Engineer: The target is a FadR/GntR family transcriptional regulator from Alteromonadales.

Target sequence: MNRSYNAIQILELRLSVEVEMGGMAAERRTEEQMEEITKCMISMEEKGKNGEDSISEDFAFHKAIANASGNPYFVRLIEYIGSGVIPAREMITQYSNSFNNEKLLSVIQGEHRQIWRAIKNHDKSSAREAIKEHLGNSINRHIQIKEQHSAAS

Starting binder: MTSKELLKEFREKNSKVKTLKDGIKLFIKYPKKWRKLGDNTYETDPELVAALEEFLEEMEKEDKENNQ

Predicted structure:
């Protein structure tokens, strides 16, 4: 059986690396790379709007940003993490009991749009802050879900 | 110190990371030290740590080759 990675640990790793790499993406992205990032964001929003699991689309969005950073090791790391998160679908199934919350979905989509806007505008500082906020909020949301499940047991 | 307080400290140190290599190093080093405290602390997966150490080794080999 493949070993599952703890989703919070994966998010902490992403926070450690994606803040600066997203800033580099804002600085370095080409128009073609920006089009791909936009496409991924729209796909992710459509999945959320339809009440569908958007794990693959979220991964594609962050991989597109990694490509725009110009650091091939960052792309390889993101791909490695993606292959290791298959068991994290079980964690998201537990999380999805909350995905019908229209306010939460709107907040998450707003976080993605802030990242997208900063990169579109070549705004390195804003990209770093938007990514830090998004991943930090994602960690907090996962901790809250985990604490609720522990208390319910 | 609670896991939320430890995560806040991690995020503060993370804000100073300037390279991919240093980000990976912070993640490896930090969870091992602070996660032994608090109710929501858990061990960093040793297989994940080993994979990241291999990544760091590959990156350092490339840096050494590029400096020659």
């Amino acid at each position: 059986m493949n070993r599952s990675y703890n989703a919070i640990q994966i998010l902490e790793l992403r926070l450690s690396v994606e803040v600066e790499m997203g800033g580099m993406a804002a600085e370095r992205r080409t128009e073609e790379q920006m089009e791909e990032i936009t496409k991924c964001m729209i796909s992710m929003e459509e999945k959320g709007k339809n009440g569908e699991d958007s794990i693959s689309e979220d991964f594609a969005f962050h991989k597109a940003i990694a490509n725009a950073s110009g650091n091939p090791y960052f792309v390889r790391l993101i791909e490695y993490i993606g292959s290791g998160v298959i068991p994290a679908r079980e964690m998201i199934t537990q999380y999805s009991n909350s995905f019908n919350n229209e306010k939460l979905l709107s907040v998450i989509q707003g976080e993605h749009r802030q990242i997208w806007r900063a990169i579109k505008n070549h705004d390195k500082s804003s990209a770093r802050e938007a990514i830090k906020e998004h991943l930090g909020n994602s960690i907090n949301r996962h901790i809250q879900i985990k604490e609720q499940h522990s208390a319910a047991s | 110190m609670t896991s939320k307080e430890l995560l806040k400290e991690f995020r503060e140190k993370n804000s100073k990371v300037k390279t991919l290599k240093d980000g990976i190093k912070l993640f490896i080093k930090y969870p091992k030290k602070w996660r032994k405290l608090g109710d929501n602390t858990y061990e960093t997966d040793p297989e994940l740590v080993a994979a990241l150490e291999e990544f760091l080794e590959e990156m350092e080999k490339e840096d050494k080759e590029n400096n020659q």

Analyst: All structures and binding effects here are computed predictions, not laboratory measurements.

Engineer: Does L7F/G23S reduce the starting binder's predicted affinity?

Analyst: No, it stays about the same. The substitutions enlarge side chains in binder helices 1 and 2, but neither design has a reliable pose to interpret. The start remains our reference, the best design so far.

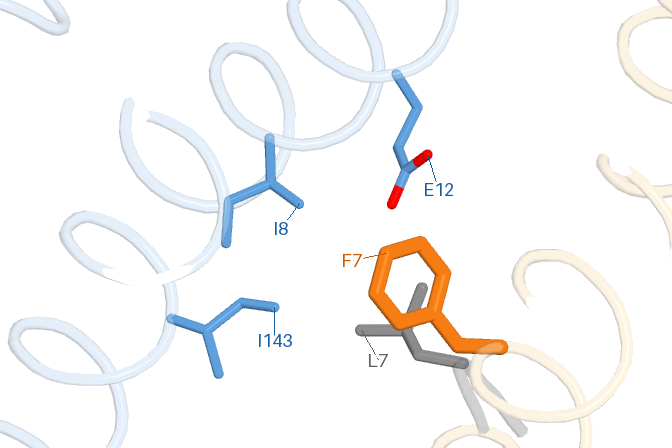
L7F near target I8, E12 and I143, with the old binder overlaid on the new pose (old side chain gray, new orange, target residues blue). Here and below, any dashes link polar atoms that lie close in one sampled model; the description keeps to bonds found in a majority of the models.

Engineer: Is predicted binding enhanced by E58K?

Analyst: No, diminished. It reverses a charge in binder helix 3, but the placement remains too uncertain to explain the loss. The reference stands.

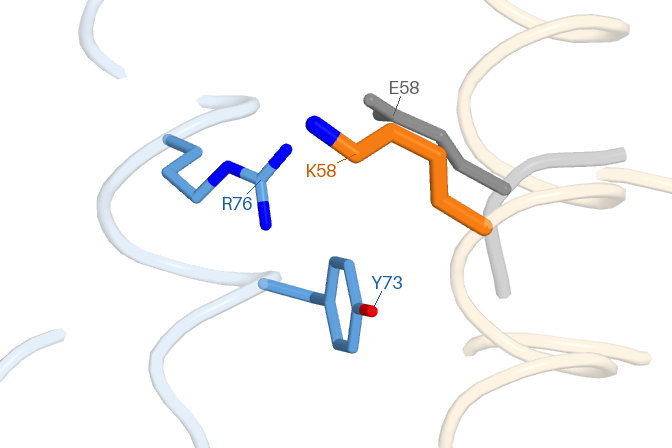
E58K with target Y73 and R76.

Engineer: With L20Y/F55L, would the binder be expected to hold on more firmly?

Analyst: Yes, far more firmly, and a credible pose appears. In binder helix 2, Y20 packs against target V17, E20, F74 and L77 and hydrogen-bonds to target N71. In helix 3, L55 nestles among target Y73, R76, L77 and Y80. Tyrosine's ring and hydroxyl plausibly suit a greasy patch with a polar rim, though the two substitutions share the credit. This becomes the reference.

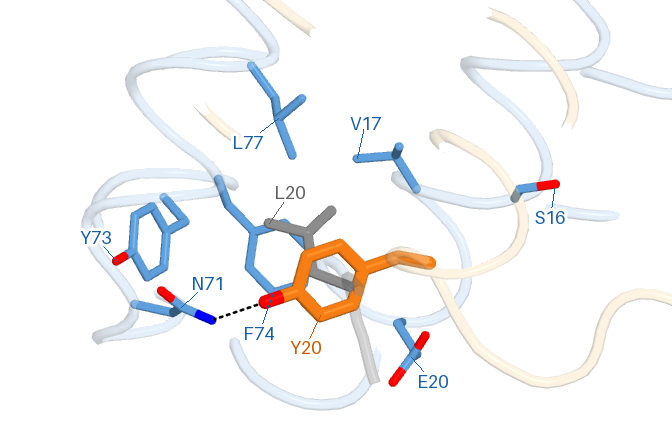
L20Y with target S16, V17, E20, N71, Y73, F74 and L77.

Engineer: Does T41V/Y42L lower the predicted affinity?

Analyst: Yes, sharply, and the pose becomes uncertain. In the reference's loop, T41 grazes target S4, Y5 and N6, while Y42 makes a backbone hydrogen bond to target Q9. Leucine could make that bond too, so the contacts don't explain the loss. We drop both.

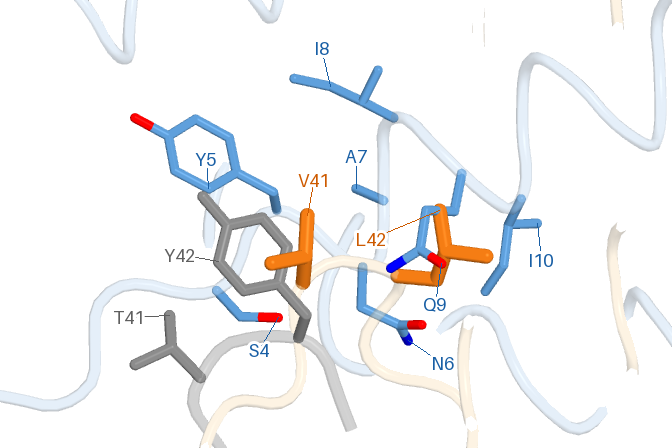
T41V/Y42L overlaid on the earlier pose, with target S4 through I10.

Engineer: Does T41E/T44I enhance modelled binding?

Analyst: Yes, and it becomes the reference. Both binder loop positions go from glancing to real contact: E41 packs on target Y5 and forms a salt bridge with target K146, while I44 rests against target N6 and Q9. Binder E43 also gains a backbone hydrogen bond to that N6. Charge pairing and added packing probably anchor the loop together.

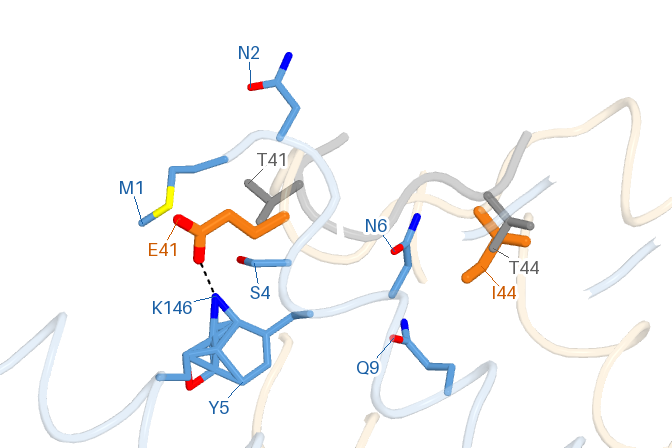
T41E/T44I with target N2, Y5, N6, Q9 and K146.

Engineer: Would R11K/F27I give a firmer predicted hold?

Analyst: No, a far weaker one, with no dependable pose. Binder R11, in helix 1, packs and forms a salt bridge with target E12; binder F27, in helix 2, covers target Q9, I10 and L13. Lysine keeps the charge but lacks arginine's broad bonding group, and isoleucine covers less than a ring. Either could matter, and neither is kept.

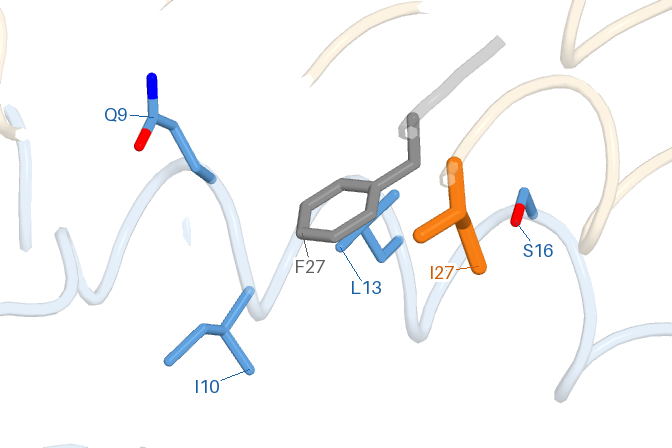
F27I with target Q9, I10, L13 and S16.

Engineer: Does N14L reduce the computed affinity?

Analyst: Yes, greatly. Binder N14, in helix 1, hydrogen-bonds to target S16 and to both the side chain and backbone of target E12. Leucine touches the same residues but cannot make those bonds, the likely cost. Binder Y20 and I24 also slip off target L77. The reference keeps asparagine.

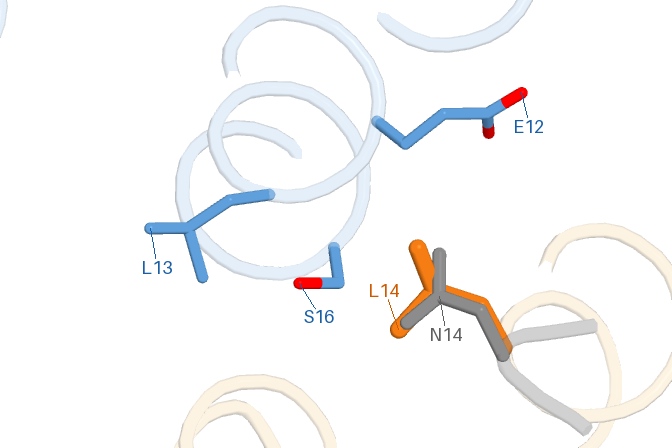
N14L with target E12, L13 and S16.

Engineer: Is predicted binding improved by K4V/E58W?

Analyst: No, it is greatly diminished, and no clear pose survives. Binder K4, in helix 1, has no steady target contact, whereas binder E58 forms a salt bridge with target R76. Losing that acid is the likelier cause, consistent with E58K, though it isn't isolated here. Both are discarded.

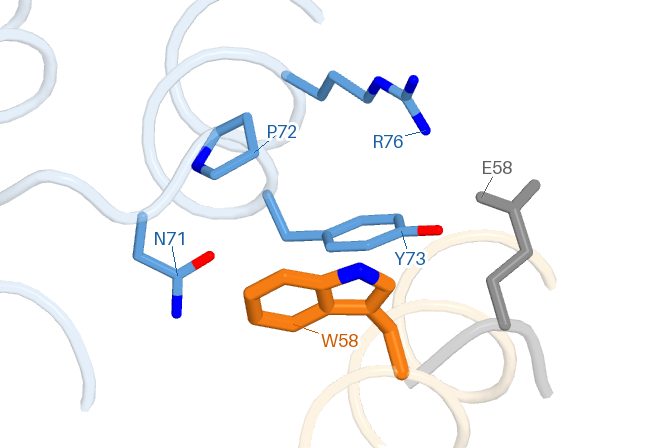
E58W with target N71, P72, Y73 and R76.

Engineer: With A51K, should the binder grip more firmly?

Analyst: Yes, the prediction is firmer, making this the reference. Binder position 51, in helix 3, packs on target Y80 before and after, and lysine's long stem may cover that ring better. Binder N14 also gains packing on target E12, and binder E62 on target Y73, so the benefit may be partly indirect.

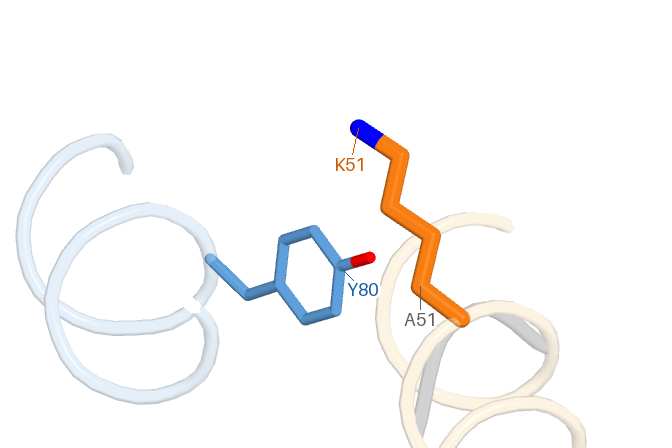
A51K with target Y80.

Engineer: Does F10Y/N14L cut the predicted affinity?

Analyst: Yes, heavily. In binder helix 1, F10 packs on target Q9 and E12, but Y10 retains only E12. Binder L14 gives up asparagine's hydrogen bonds, and binder Y20 loses its bond to target N71. N14L's earlier result makes it the main suspect. The reference is unchanged.

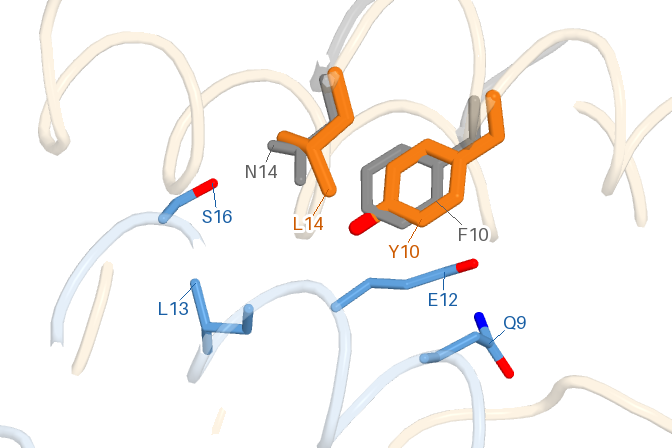
F10Y/N14L with target Q9, E12, L13 and S16.

Engineer: Is modelled binding enhanced by N14L/G23K?

Analyst: No, much diminished. In binder helix 2, G23 only brushes target L13 and S16, while K23 packs on that serine. However, binder position 14 again loses its hydrogen bonds, and binder Y20 stops packing on target V17 and E20. The added contact apparently cannot compensate, so neither carries forward.

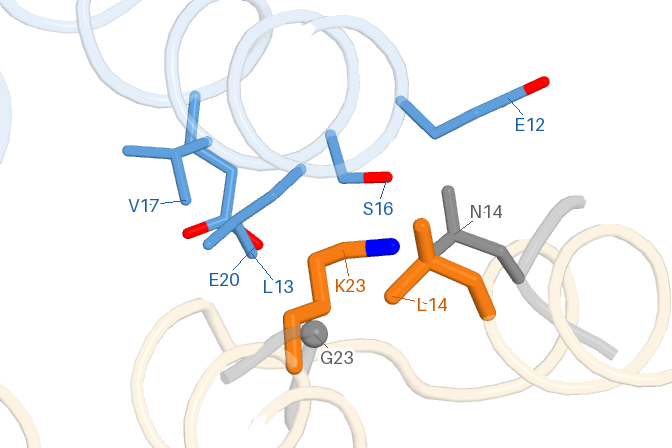
N14L/G23K with target E12, L13, S16, V17 and E20.

Engineer: Would N14L/Y20L tighten the predicted hold?

Analyst: No, it loosens greatly. Binder L20 packs on target V17, Y73 and F74, but lacks Y20's hydrogen bonds to target N71 and E20 and its packing on L77. With binder N14's bonds also gone, tyrosine's own contribution can't be separated. We keep the reference.

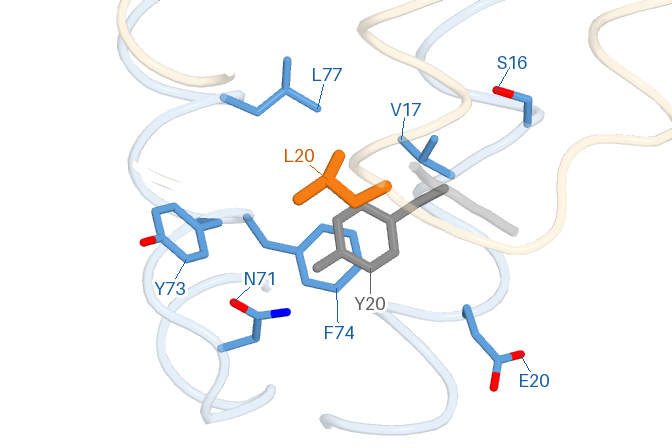
Y20L with target S16, V17, E20, N71, Y73, F74 and L77.

Engineer: Does F10N/L52Y reduce the expected affinity?

Analyst: Yes, severely, leaving no trustworthy pose. Asparagine removes the binder ring lying on target Q9 and E12. Binder L52, in helix 3, only skims target L13, L77 and Y80, and tyrosine may be too bulky there. Either explanation could hold; both substitutions are dropped.

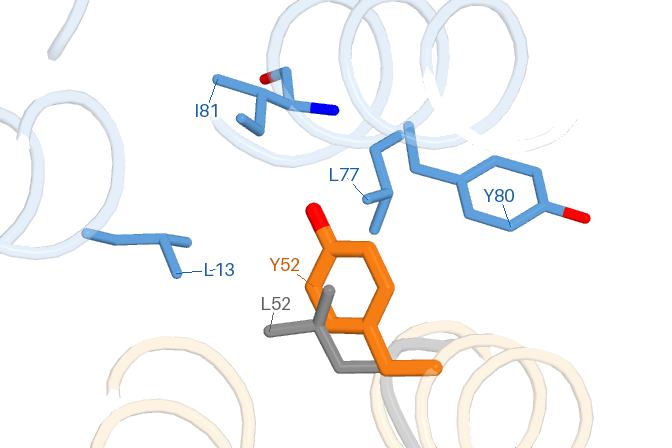
L52Y with target L13, L77, Y80 and I81.

Engineer: Does F10Y alone enhance predicted binding?

Analyst: No, it is essentially unaltered, so the reference stays. The binder's ring keeps target E12 but leaves Q9. Binder N14 loses its packing on target E12 and its bond to S16, perhaps offset by a new salt bridge from binder K4 to target E147. This tolerance points to N14L as the problem in their earlier pairing.

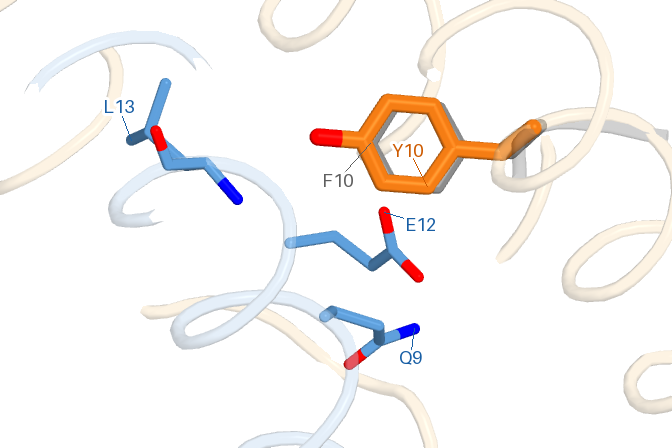
F10Y with target Q9, E12 and L13.

Engineer: With N14L alone on the current reference, would the modelled hold be firmer?

Analyst: No, plainly less firm. Leucine again replaces hydrogen bonds to target E12 and S16 with mere packing. Binder Y42 gains packing and a hydrogen bond with target K146, which may soften the loss, but asparagine stays.

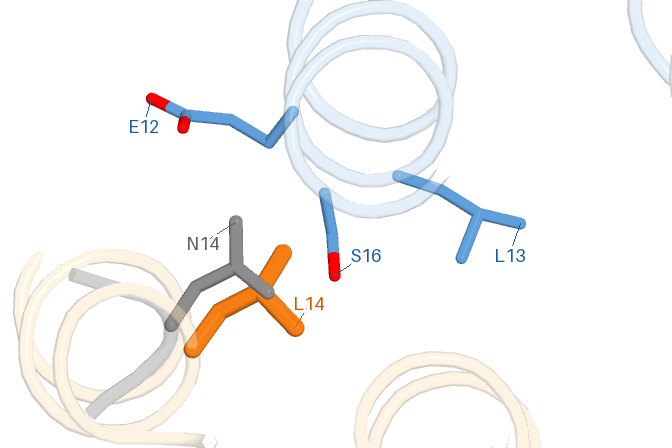
N14L with target E12, L13 and S16.

Engineer: Does V17I/G23R lower the predicted affinity?

Analyst: Yes, by a lot. Binder V17, in a loop, grazes target S16, while I17 makes no steady contact. Binder R23 packs on target S16, hydrogen-bonds to its backbone and forms a salt bridge with target E20. Yet binder N14 loses its bonds and packing with target E12, suggesting that the new contacts come at the expense of more valuable ones. Neither is kept.

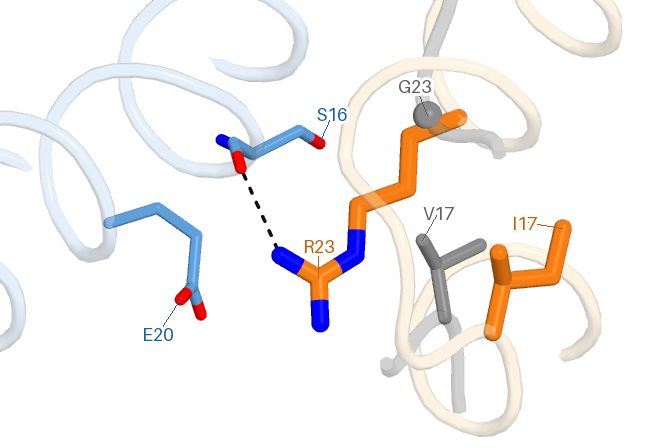
V17I/G23R with target S16 and E20.

Engineer: Which design is best overall?

Analyst: The one carrying L20Y/T41E/T44I/A51K/F55L, which has a confidently modelled interface and is predicted to bind far better than the start.

Final binder: MTSKELLKEFREKNSKVKTYKDGIKLFIKYPKKWRKLGDNEYEIDPELVAKLEELLEEMEKEDKENNQ

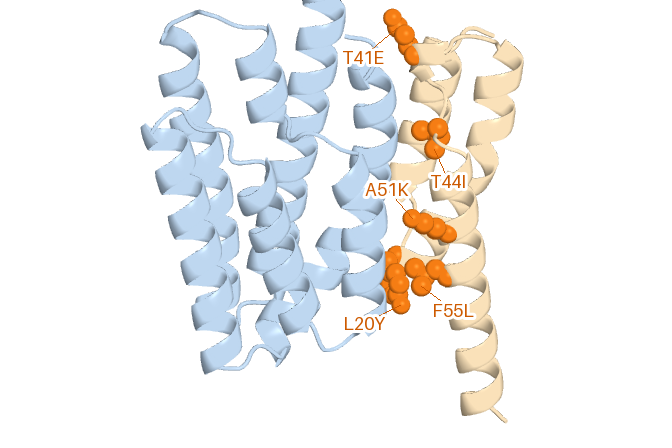
The final complex, with the target pale blue, the binder pale orange and side chains that differ from the start as orange spheres.

Engineer: What does this target want from a binder?

Analyst: The predictions favor hydrophobic packing bordered by matched polar groups. Binder Y20 and L55, introduced together, cover the patch around target L77, with a long side chain at binder 51 against target Y80. Aromatic rings at binder 10 and 27 lie along the target's Q9 to L13 stretch, and tyrosine is tolerated at 10.

The best-supported polar preference is asparagine at binder 14, bonding to target E12 alongside binder R11. Acids at binder 41 and 58 meet target K146 and R76, while binder Y42 and I44 help seat the loop near target Y5 and Q9.

The predictions argue against leucine at binder 14 and against replacing the acid at 58. Smaller side chains at binder 10 or 27, long basic ones at 23 and tyrosine at 52 also look risky, though that evidence comes only from paired substitutions.